# Single swaps in a nanobody against a LytTR family protein

The starting design was a 118-residue nanobody (VHH) modelled against a LytTR family DNA-binding domain-containing protein from Telluribacter, possibly just one domain of it. All structures and changes in binding described here were computed, and none was measured.

Target sequence: MHLYPSVSTPKVPSVHVGAHTHVNPNTIVRMVALRNYTQLFFTDRKSFIVSRTLKYLEETLQPYGNFVRINRHESVNELYVKKCLKSGVVILRDESRIVPSRRRAKKTFEYFNGVQRLY

Starting binder: QVQLQESGGGLVQPGGSLRLSCIASGRTFSILAMGWFRQVPGKERTFVSGIKWRTGKTYYVNSVKGRFTISRDRAKNTVYLQMNSLKPEDTAVYYCAALLRFEPDYYWGQGTQVTVSS

The two are predicted to dock like this:
């Protein structure tokens, strides 16, 4: 008799993002504002567009993940950030490049490359 | 790899208080956020509270706002959940969770039972 592992691994909550769709926030790679809509990009499914603003989605998803706004129209999931250059350009694990707004460049670099000084 | 060790659960009367602690060890420099989820038998694990590791920003499910306080001590790699004004509906197994850079799944502690009963 074969038993699949009885998964004691806790499930991450599914979160409603619009378009009658619930997703695991950890599968979201980045979110791109399109006027009053937002396109969500995933690791495990095709991107789709919802009638929620980027700001709304950021606020909804922050308890479940670590989403960082890079410029006026784009937020990235920190889980998928490979590195951040001195210019503030964020490189994702799929080698995509996200360019910060000028005002955010220094803050973006400091965020991703800051090591908390312990003493 | 990160290992999480919880403590502080127990049996309390309604209106009572408990303080949960969770100590992280291992690759702690990769921690992006820590928090607490809880699970009632037969139901899915649900979010209770979280804290962003670098900024200290906190998040709470509505049912615990004003009663629970999450905090962190980065020097000790420890997250705390102060639970005040406990109610029977707060009874659950509480799990410490850590979200690590480049790891899409949460790391979980073993859980600590909180029982609020008269």
């Amino acid at each position: 008799m074969h038993l699949y592992p009885s998964v004691s691994t806790p499930k991450v909550p599914s979160v409603h993002v619009g378009a009658h769709t619930h997703v695991n926030p950890n599968t979201i790679v980045r979110m791109v504002a399109l006027r009053n809509y937002t396109q969500l990009f995933f690791t495990d499914r095709k991107s789709f567009i919802v009638s929620r603003t980027l700001k709304y989605l950021e606020e909804t998803l922050q308890p479940y993940g670590n989403f960082v706004r890079i410029n006026r129209h784009e937020s990235v999931n920190e889980l998928y950030v490979k590195k951040c250059l001195k210019s503030g350009v964020v490189i994702l694990r799929d080698e995509s490049r996200i360019v910060p707004s000028r005002r955010r460049a220094k803050k973006t670099f400091e965020y991703f490359n800051g090591v908390q000084r312990l003493y | 790899q990160v290992q999480l060790q919880e403590s502080g659960g127990g049996l309390v009367q309604p209106g009572g208080s408990l303080r949960l602690s969770c100590i992280a060890s291992g690759r702690t420099f990769s921690i992006l956020a820590m928090g607490w989820f809880r699970q009632v038998p037969g139901k899915e694990r649900t979010f209770v509270s979280g804290i962003k590791w670098r900024t200290g920003k906190t998040y709470y499910v509505n049912s615990v706002k004003g009663r629970f306080t999450i905090s962190r001590d980065r020097a000790k790699n420890t997250v705390y959940l102060q639970m005040n004004s406990l109610k029977p509906e707060d009874t659950a197994v509480y799990y410490c969770a850590a979200l690590l850079r480049f790891e899409p799944d949460y790391y979980w502690g073993q859980g600590t039972q909180v029982t609020v009963s008269s």

Residues are numbered sequentially along each chain, without an antibody numbering scheme.

The nanobody engaged the target through its framework and all three CDR loops. Framework residues R45 and W108 lay against target P10, F37 against P13, and F47 against helical P63 and Y64. In CDR1, L32 met target E78. In CDR2, K52 hydrogen-bonded to target N66 and the backbones of Q62 and G65, while R54 reached Y111. CDR3 stretched from target V12 and N26 to L79, V81 and R93.

Each mutant carried one swap and was compared with the current lead, initially this design.

## 1. P104L

With P104L in CDR3, the complex was predicted to form less readily. The proline's backbone had hydrogen-bonded to target N26, whereas the leucine mutant could not be placed reliably on the target. Proline restricts backbone rotation and may have held the loop in shape for that bond. The starting design remained the current lead.

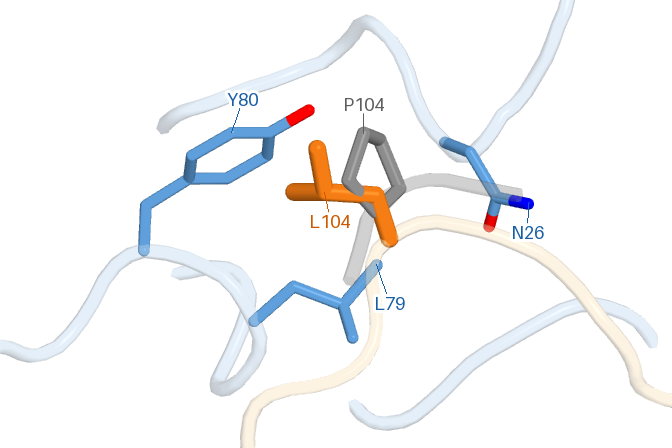
P104L near target N26, L79 and Y80, with the old side chain in gray, the new one in orange and target residues in blue. In every panel, a dashed line is a polar contact in that particular model; the text counts only contacts that most of the models share.

## 2. R101Y

Predicted binding after R101Y, in CDR3, was much stronger. Arginine had only grazed target E78, V81, K82, K83 and F112. Tyrosine hydrogen-bonded to E78 and settled against E78, L79 and L118, suggesting that a ring with a polar tip suited this mixed acidic and hydrophobic patch.

The binder also moved. Its L32 reached target L79, its L99 reached N26, and its K52 formed a salt bridge with E78 while giving up hydrogen bonds to Q62 and N66. Binder R54 lost its packing against Y111. This mutant became the current lead.

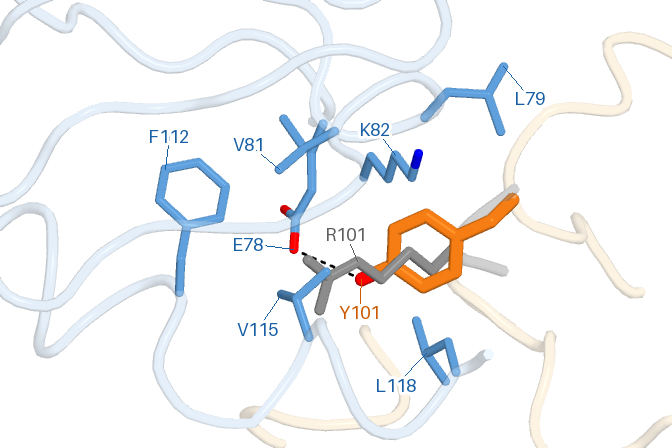
R101Y with target E78, L79, V81, K82, F112, V115 and L118.

## 3. L99H

When L99H was introduced into CDR3, binding was predicted to weaken sharply. Leucine had rested against target N26 and L79, but histidine gave no dependable binding arrangement. A flat, polar ring was probably a poor substitute for a branched hydrocarbon beside the target's leucine. L99 was retained.

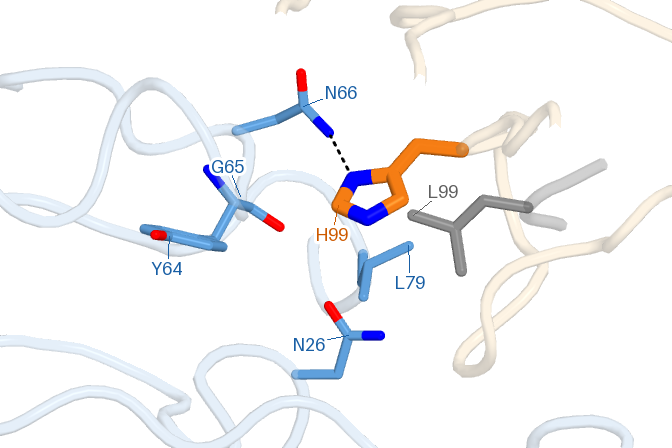
L99H with target N26, Y64, G65, N66 and L79.

## 4. S30G

Modelled binding with S30G, in CDR1, improved. Serine had merely brushed target L118, and glycine made no consistent contact, so the contacts did not explain the gain. Removing the side chain may have relieved crowding or allowed a more favorable backbone turn. The current lead now carried R101Y and S30G.

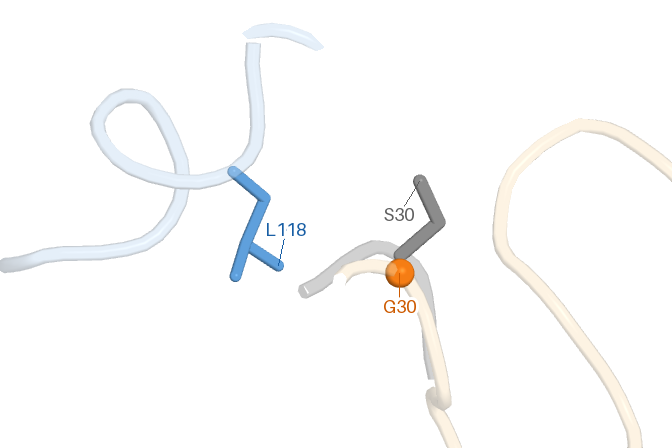
S30G beside target L118.

## 5. E103D

The computed outcome for E103D in CDR3, relative to the current lead, was a large loss. Both glutamate and the shorter aspartate only skimmed target L79, and binder Y59 gained contact with Q62. These small differences did not account for the result, although the charge alone was evidently insufficient. The swap was dropped.

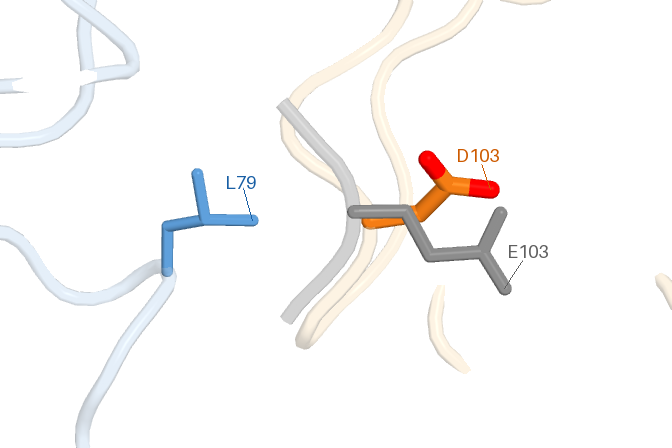
E103D beside target L79.

## 6. F102M

With F102M in CDR3, the predicted association seemed to deteriorate greatly. Phenylalanine had lain against target Y80, V81, K82, R93 and Y119, with a main-chain hydrogen bond to the L79 backbone. Methionine kept only the R93 contact.

The binder gained contacts with target Q62 and V115, but lost the K52 salt bridge and Y101 packing at E78, along with L99's contact with N26. The flexible chain may have taken up room without reproducing the ring's fit. The current lead was unchanged.

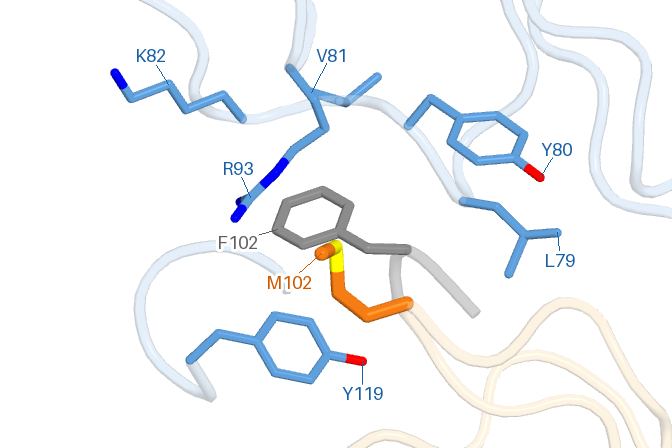
F102M with target L79, Y80, V81, K82, R93 and Y119.

## 7. Y106H

After Y106H in CDR3, the complex was expected to form far less readily. Tyrosine had covered target V12, while the histidine mutant's position on the target was uncertain. The smaller, more polar ring may have covered that hydrophobic side chain poorly. Y106 stayed.

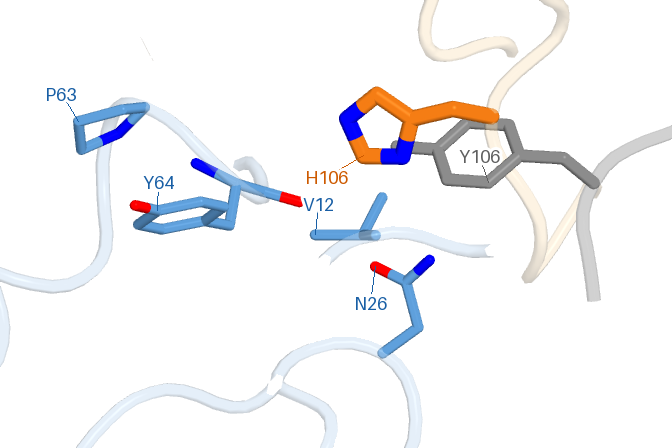
Y106H with target V12, N26, P63 and Y64.

## 8. L32E

Computed binding after L32E, in CDR1, was much weaker. Leucine had nestled against target N66, E78 and L79, and no trustworthy complex emerged with glutamate. Losing hydrophobic contact was a plausible cause, perhaps compounded by placing a negative charge near E78. The swap was set aside.

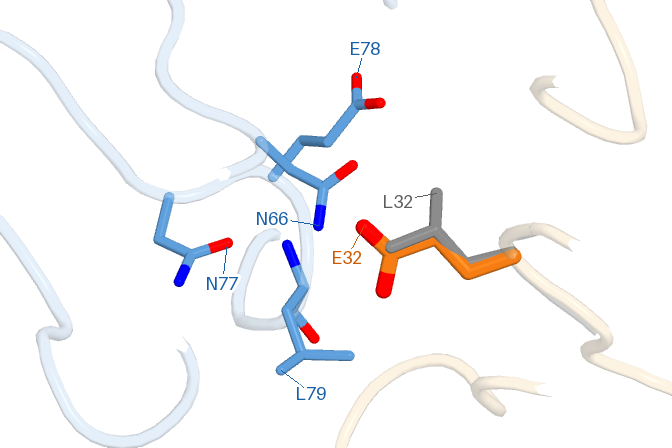
L32E, with the variant laid onto the earlier design's pose, near target N66, N77, E78 and L79.

## 9. E103F

Introducing E103F into CDR3 was predicted to weaken binding greatly. Where glutamate had grazed target L79, phenylalanine reached target Y4, and the binder changed position. It gained contacts with Q62 and a hydrogen bond from Y106 to the Y64 backbone. However, the K52 salt bridge to target E78 disappeared, as did packing of L99 against N26 and Y101 against L79.

Since aspartate had also scored poorly, glutamate may have supported the loop in a way its sparse target contacts did not reveal. E103 was kept.

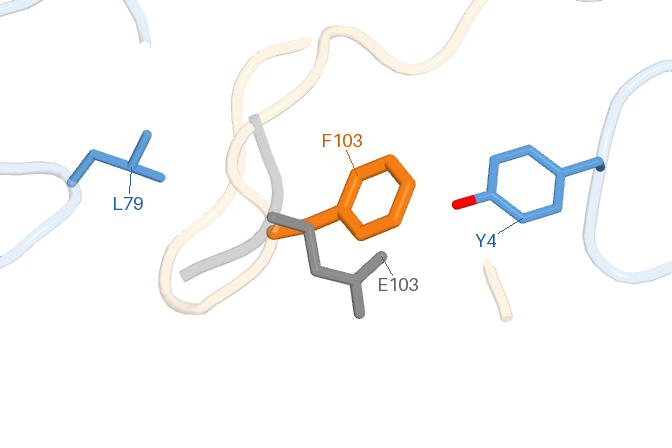
E103F with target Y4 and L79.

## 10. R54K

Predicted binding with R54K, in CDR2, worsened. Arginine had hydrogen-bonded to the backbone of target Y111, whereas lysine only glanced off F112 and G114. Both are positively charged, so the difference probably lay in the reach and hydrogen-bonding geometry of arginine's guanidinium group. R54 was retained.

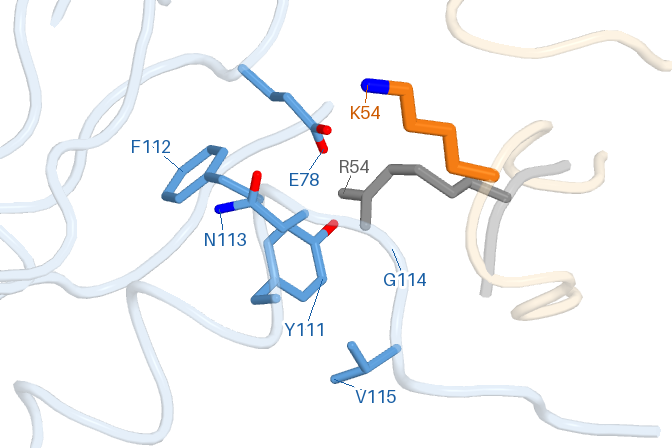
R54K with target E78, Y111, F112, N113, G114 and V115.

## 11. Y59F

Against the current lead, the modelled outcome for Y59F in CDR2 was a wash. Both rings made only faint contact with Q62 and P63 in the target helix, suggesting that the hydroxyl contributed little here. The swap was not carried forward.

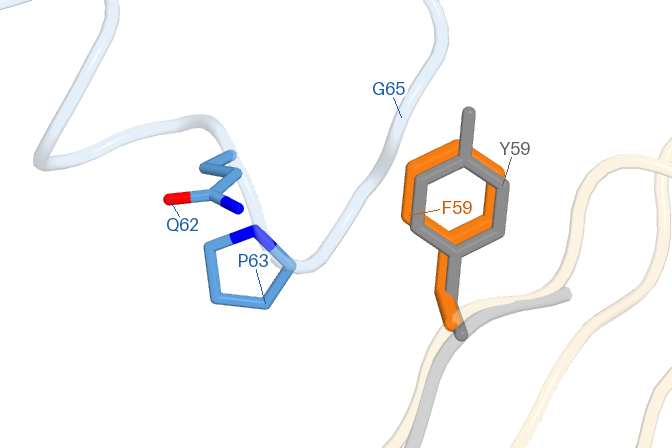
Y59F with target Q62, P63 and G65.

## 12. Y101W

With Y101W in CDR3, the computed association seemed to deteriorate severely. Tyrosine had fitted against target E78, L79 and L118. Tryptophan instead hydrogen-bonded to the V81 backbone and leaned on Y119.

The binder added contacts at target Q62 and Y64, but K52 lost its salt bridge to E78, L99 left N26 and F102 left V81. The larger ring apparently could not occupy tyrosine's site, so aromatic character alone was not enough. Y101 remained.

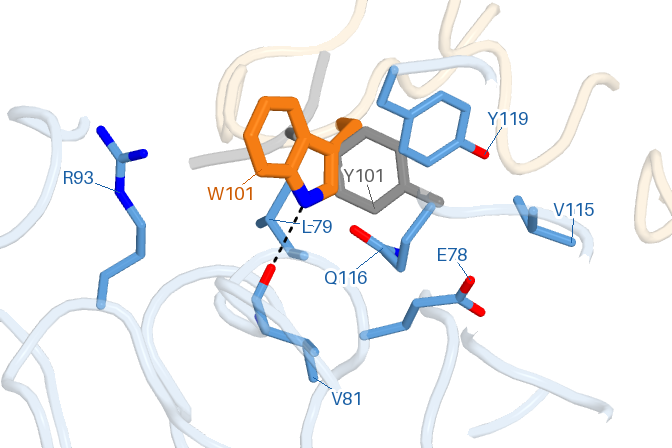
Y101W with target E78, L79, V81, R93, V115, Q116 and Y119.

## 13. L32Q

With L32Q in CDR1, the complex was predicted to form far less readily. Leucine's contacts with target N66, E78 and L79 again gave way to an unresolved binding arrangement. Because glutamine is neutral, charge repulsion could not explain both swaps at this position. A need for leucine's nonpolar, branched side chain fitted both, and L32 was kept.

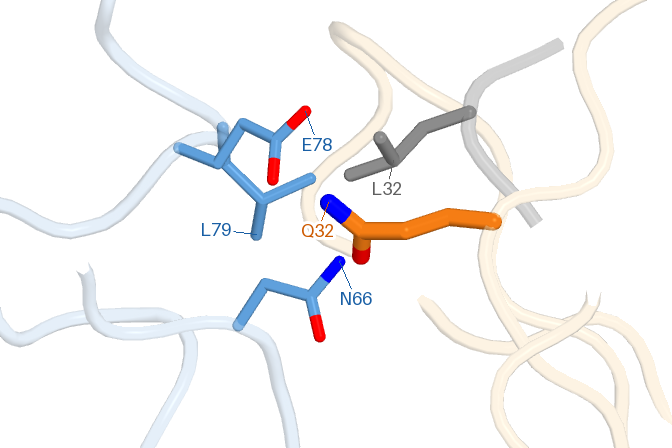
L32Q with target N66, E78 and L79.

## 14. F102Y

Modelled binding after F102Y, in CDR3, was far weaker. Tyrosine preserved the backbone bond to target L79 and contact with V81 and R93, and added a hydrogen bond to the V81 backbone. It lost phenylalanine's contacts with Y80, K82 and Y119.

Elsewhere, the binder gained contacts at target Q62 and Y111, but lost the K52 salt bridge to E78 and the packing of L99 and P104 against N26. Accommodating the hydroxyl may have displaced the loop. The current lead stood.

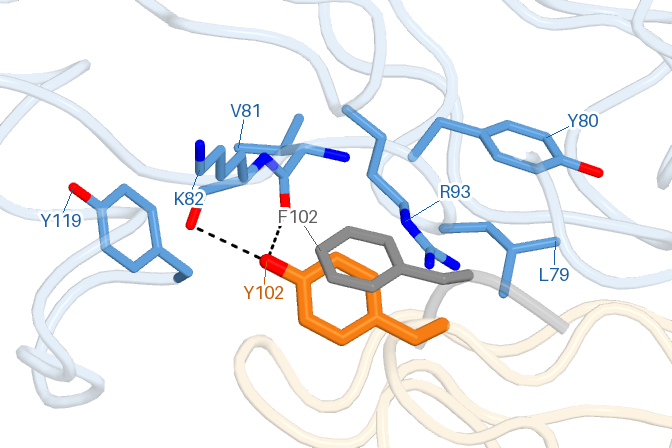
F102Y with target L79, Y80, V81, K82, R93 and Y119.

## 15. P104R

When P104R was introduced into CDR3, binding was expected to weaken markedly. Proline had both rested against target N26 and hydrogen-bonded to it through the backbone. Arginine, like leucine earlier, left the binder's placement in doubt. The similar behavior of charged and hydrophobic replacements pointed to a need for proline's rigid shape. P104 stayed.

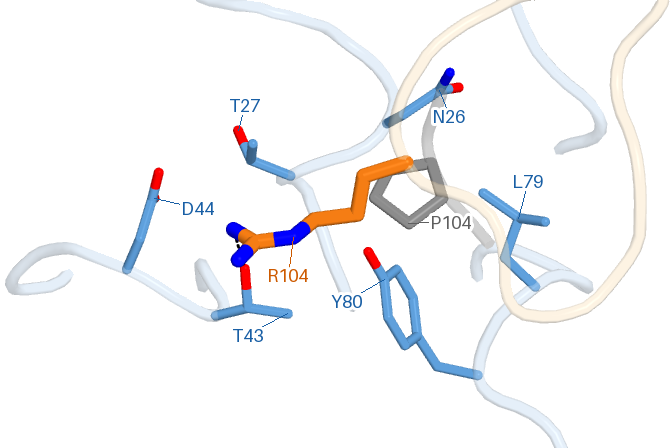
P104R with target N26, T27, T43, D44, L79 and Y80.

## 16. F102G

Computed binding with F102G, in CDR3, improved. Glycine gave up the backbone bond to target L79 and all the ring's packing, from Y80 to Y119, leaving only a light touch on L79. Elsewhere, binder F29 reached target R117, F37 reached Y64, and K52 hydrogen-bonded to the Q62 backbone.

The K52 salt bridge to E78 and the packing of L99 and P104 against N26 were lost, as with F102Y, so those losses alone could not explain the outcomes. Unlike methionine or tyrosine, glycine may have provided the space and flexibility for neighboring residues to fit better. This mutant became the current lead.

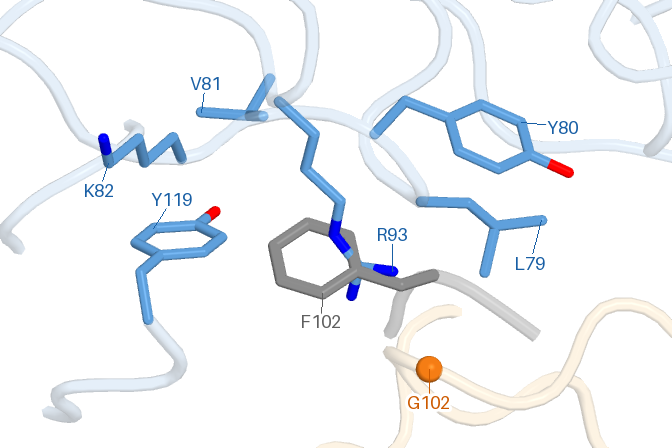
F102G with target L79, Y80, V81, K82, R93 and Y119.

## 17. G30V

The predicted outcome for G30V in CDR1, compared with the current lead, was a large loss. Glycine had just brushed target L118, and valine made no lasting contact. Neighboring binder F29 lost its hold on target R117 and L118, and K52 its packing against N66. Together with the serine result, this suggested that a side chain here hindered the loop shape that positioned F29. G30 was retained.

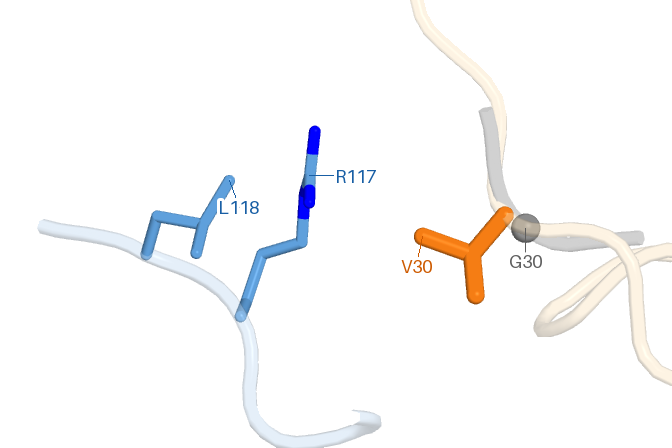
G30V near target R117 and L118.

## The final design and what the target wants

The best design combined R101Y, S30G and F102G. It was predicted to bind far better than the start, with a confidently modelled interface.

Final binder: QVQLQESGGGLVQPGGSLRLSCIASGRTFGILAMGWFRQVPGKERTFVSGIKWRTGKTYYVNSVKGRFTISRDRAKNTVYLQMNSLKPEDTAVYYCAALLYGEPDYYWGQGTQVTVSS

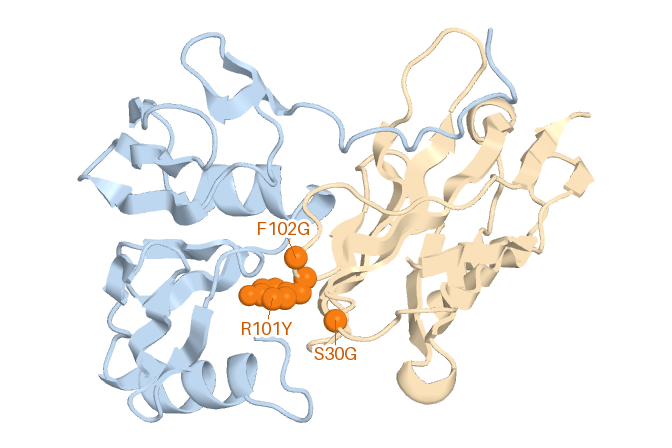
The whole final complex, with the target in pale blue, the binder in pale orange and side chains that differ from the start as orange spheres.

The predictions favored close nonpolar contact around target E78 and L79. Binder Y101 was central, lying against both and against R93, L118 and Y119, with hydrogen bonds to R93 and the V81 backbone. Neither arginine nor tryptophan matched it. Leucines at binder 32 and 99 also met L79, and the polar replacements tested there were strongly disfavored.

Around this center, the models favored arginine over lysine at binder 54, where it finally formed a salt bridge with target E78 and hydrogen-bonded to Y111. They favored tyrosine over histidine at 106, against target V12 and Y64, while 59 accepted tyrosine or phenylalanine. Binder F29, K52 and framework residues F37, R45, F47 and W108 supplied further contacts, but were never varied.

Loop shape appeared to matter as well. The predictions favored glycine at binder 30 and 102, proline at 104 and, for unclear reasons, glutamate at 103. They argued against adding bulk at 30, putting methionine or tyrosine at 102, or assuming that a chemically similar swap, or one at a lightly contacting position, would be harmless.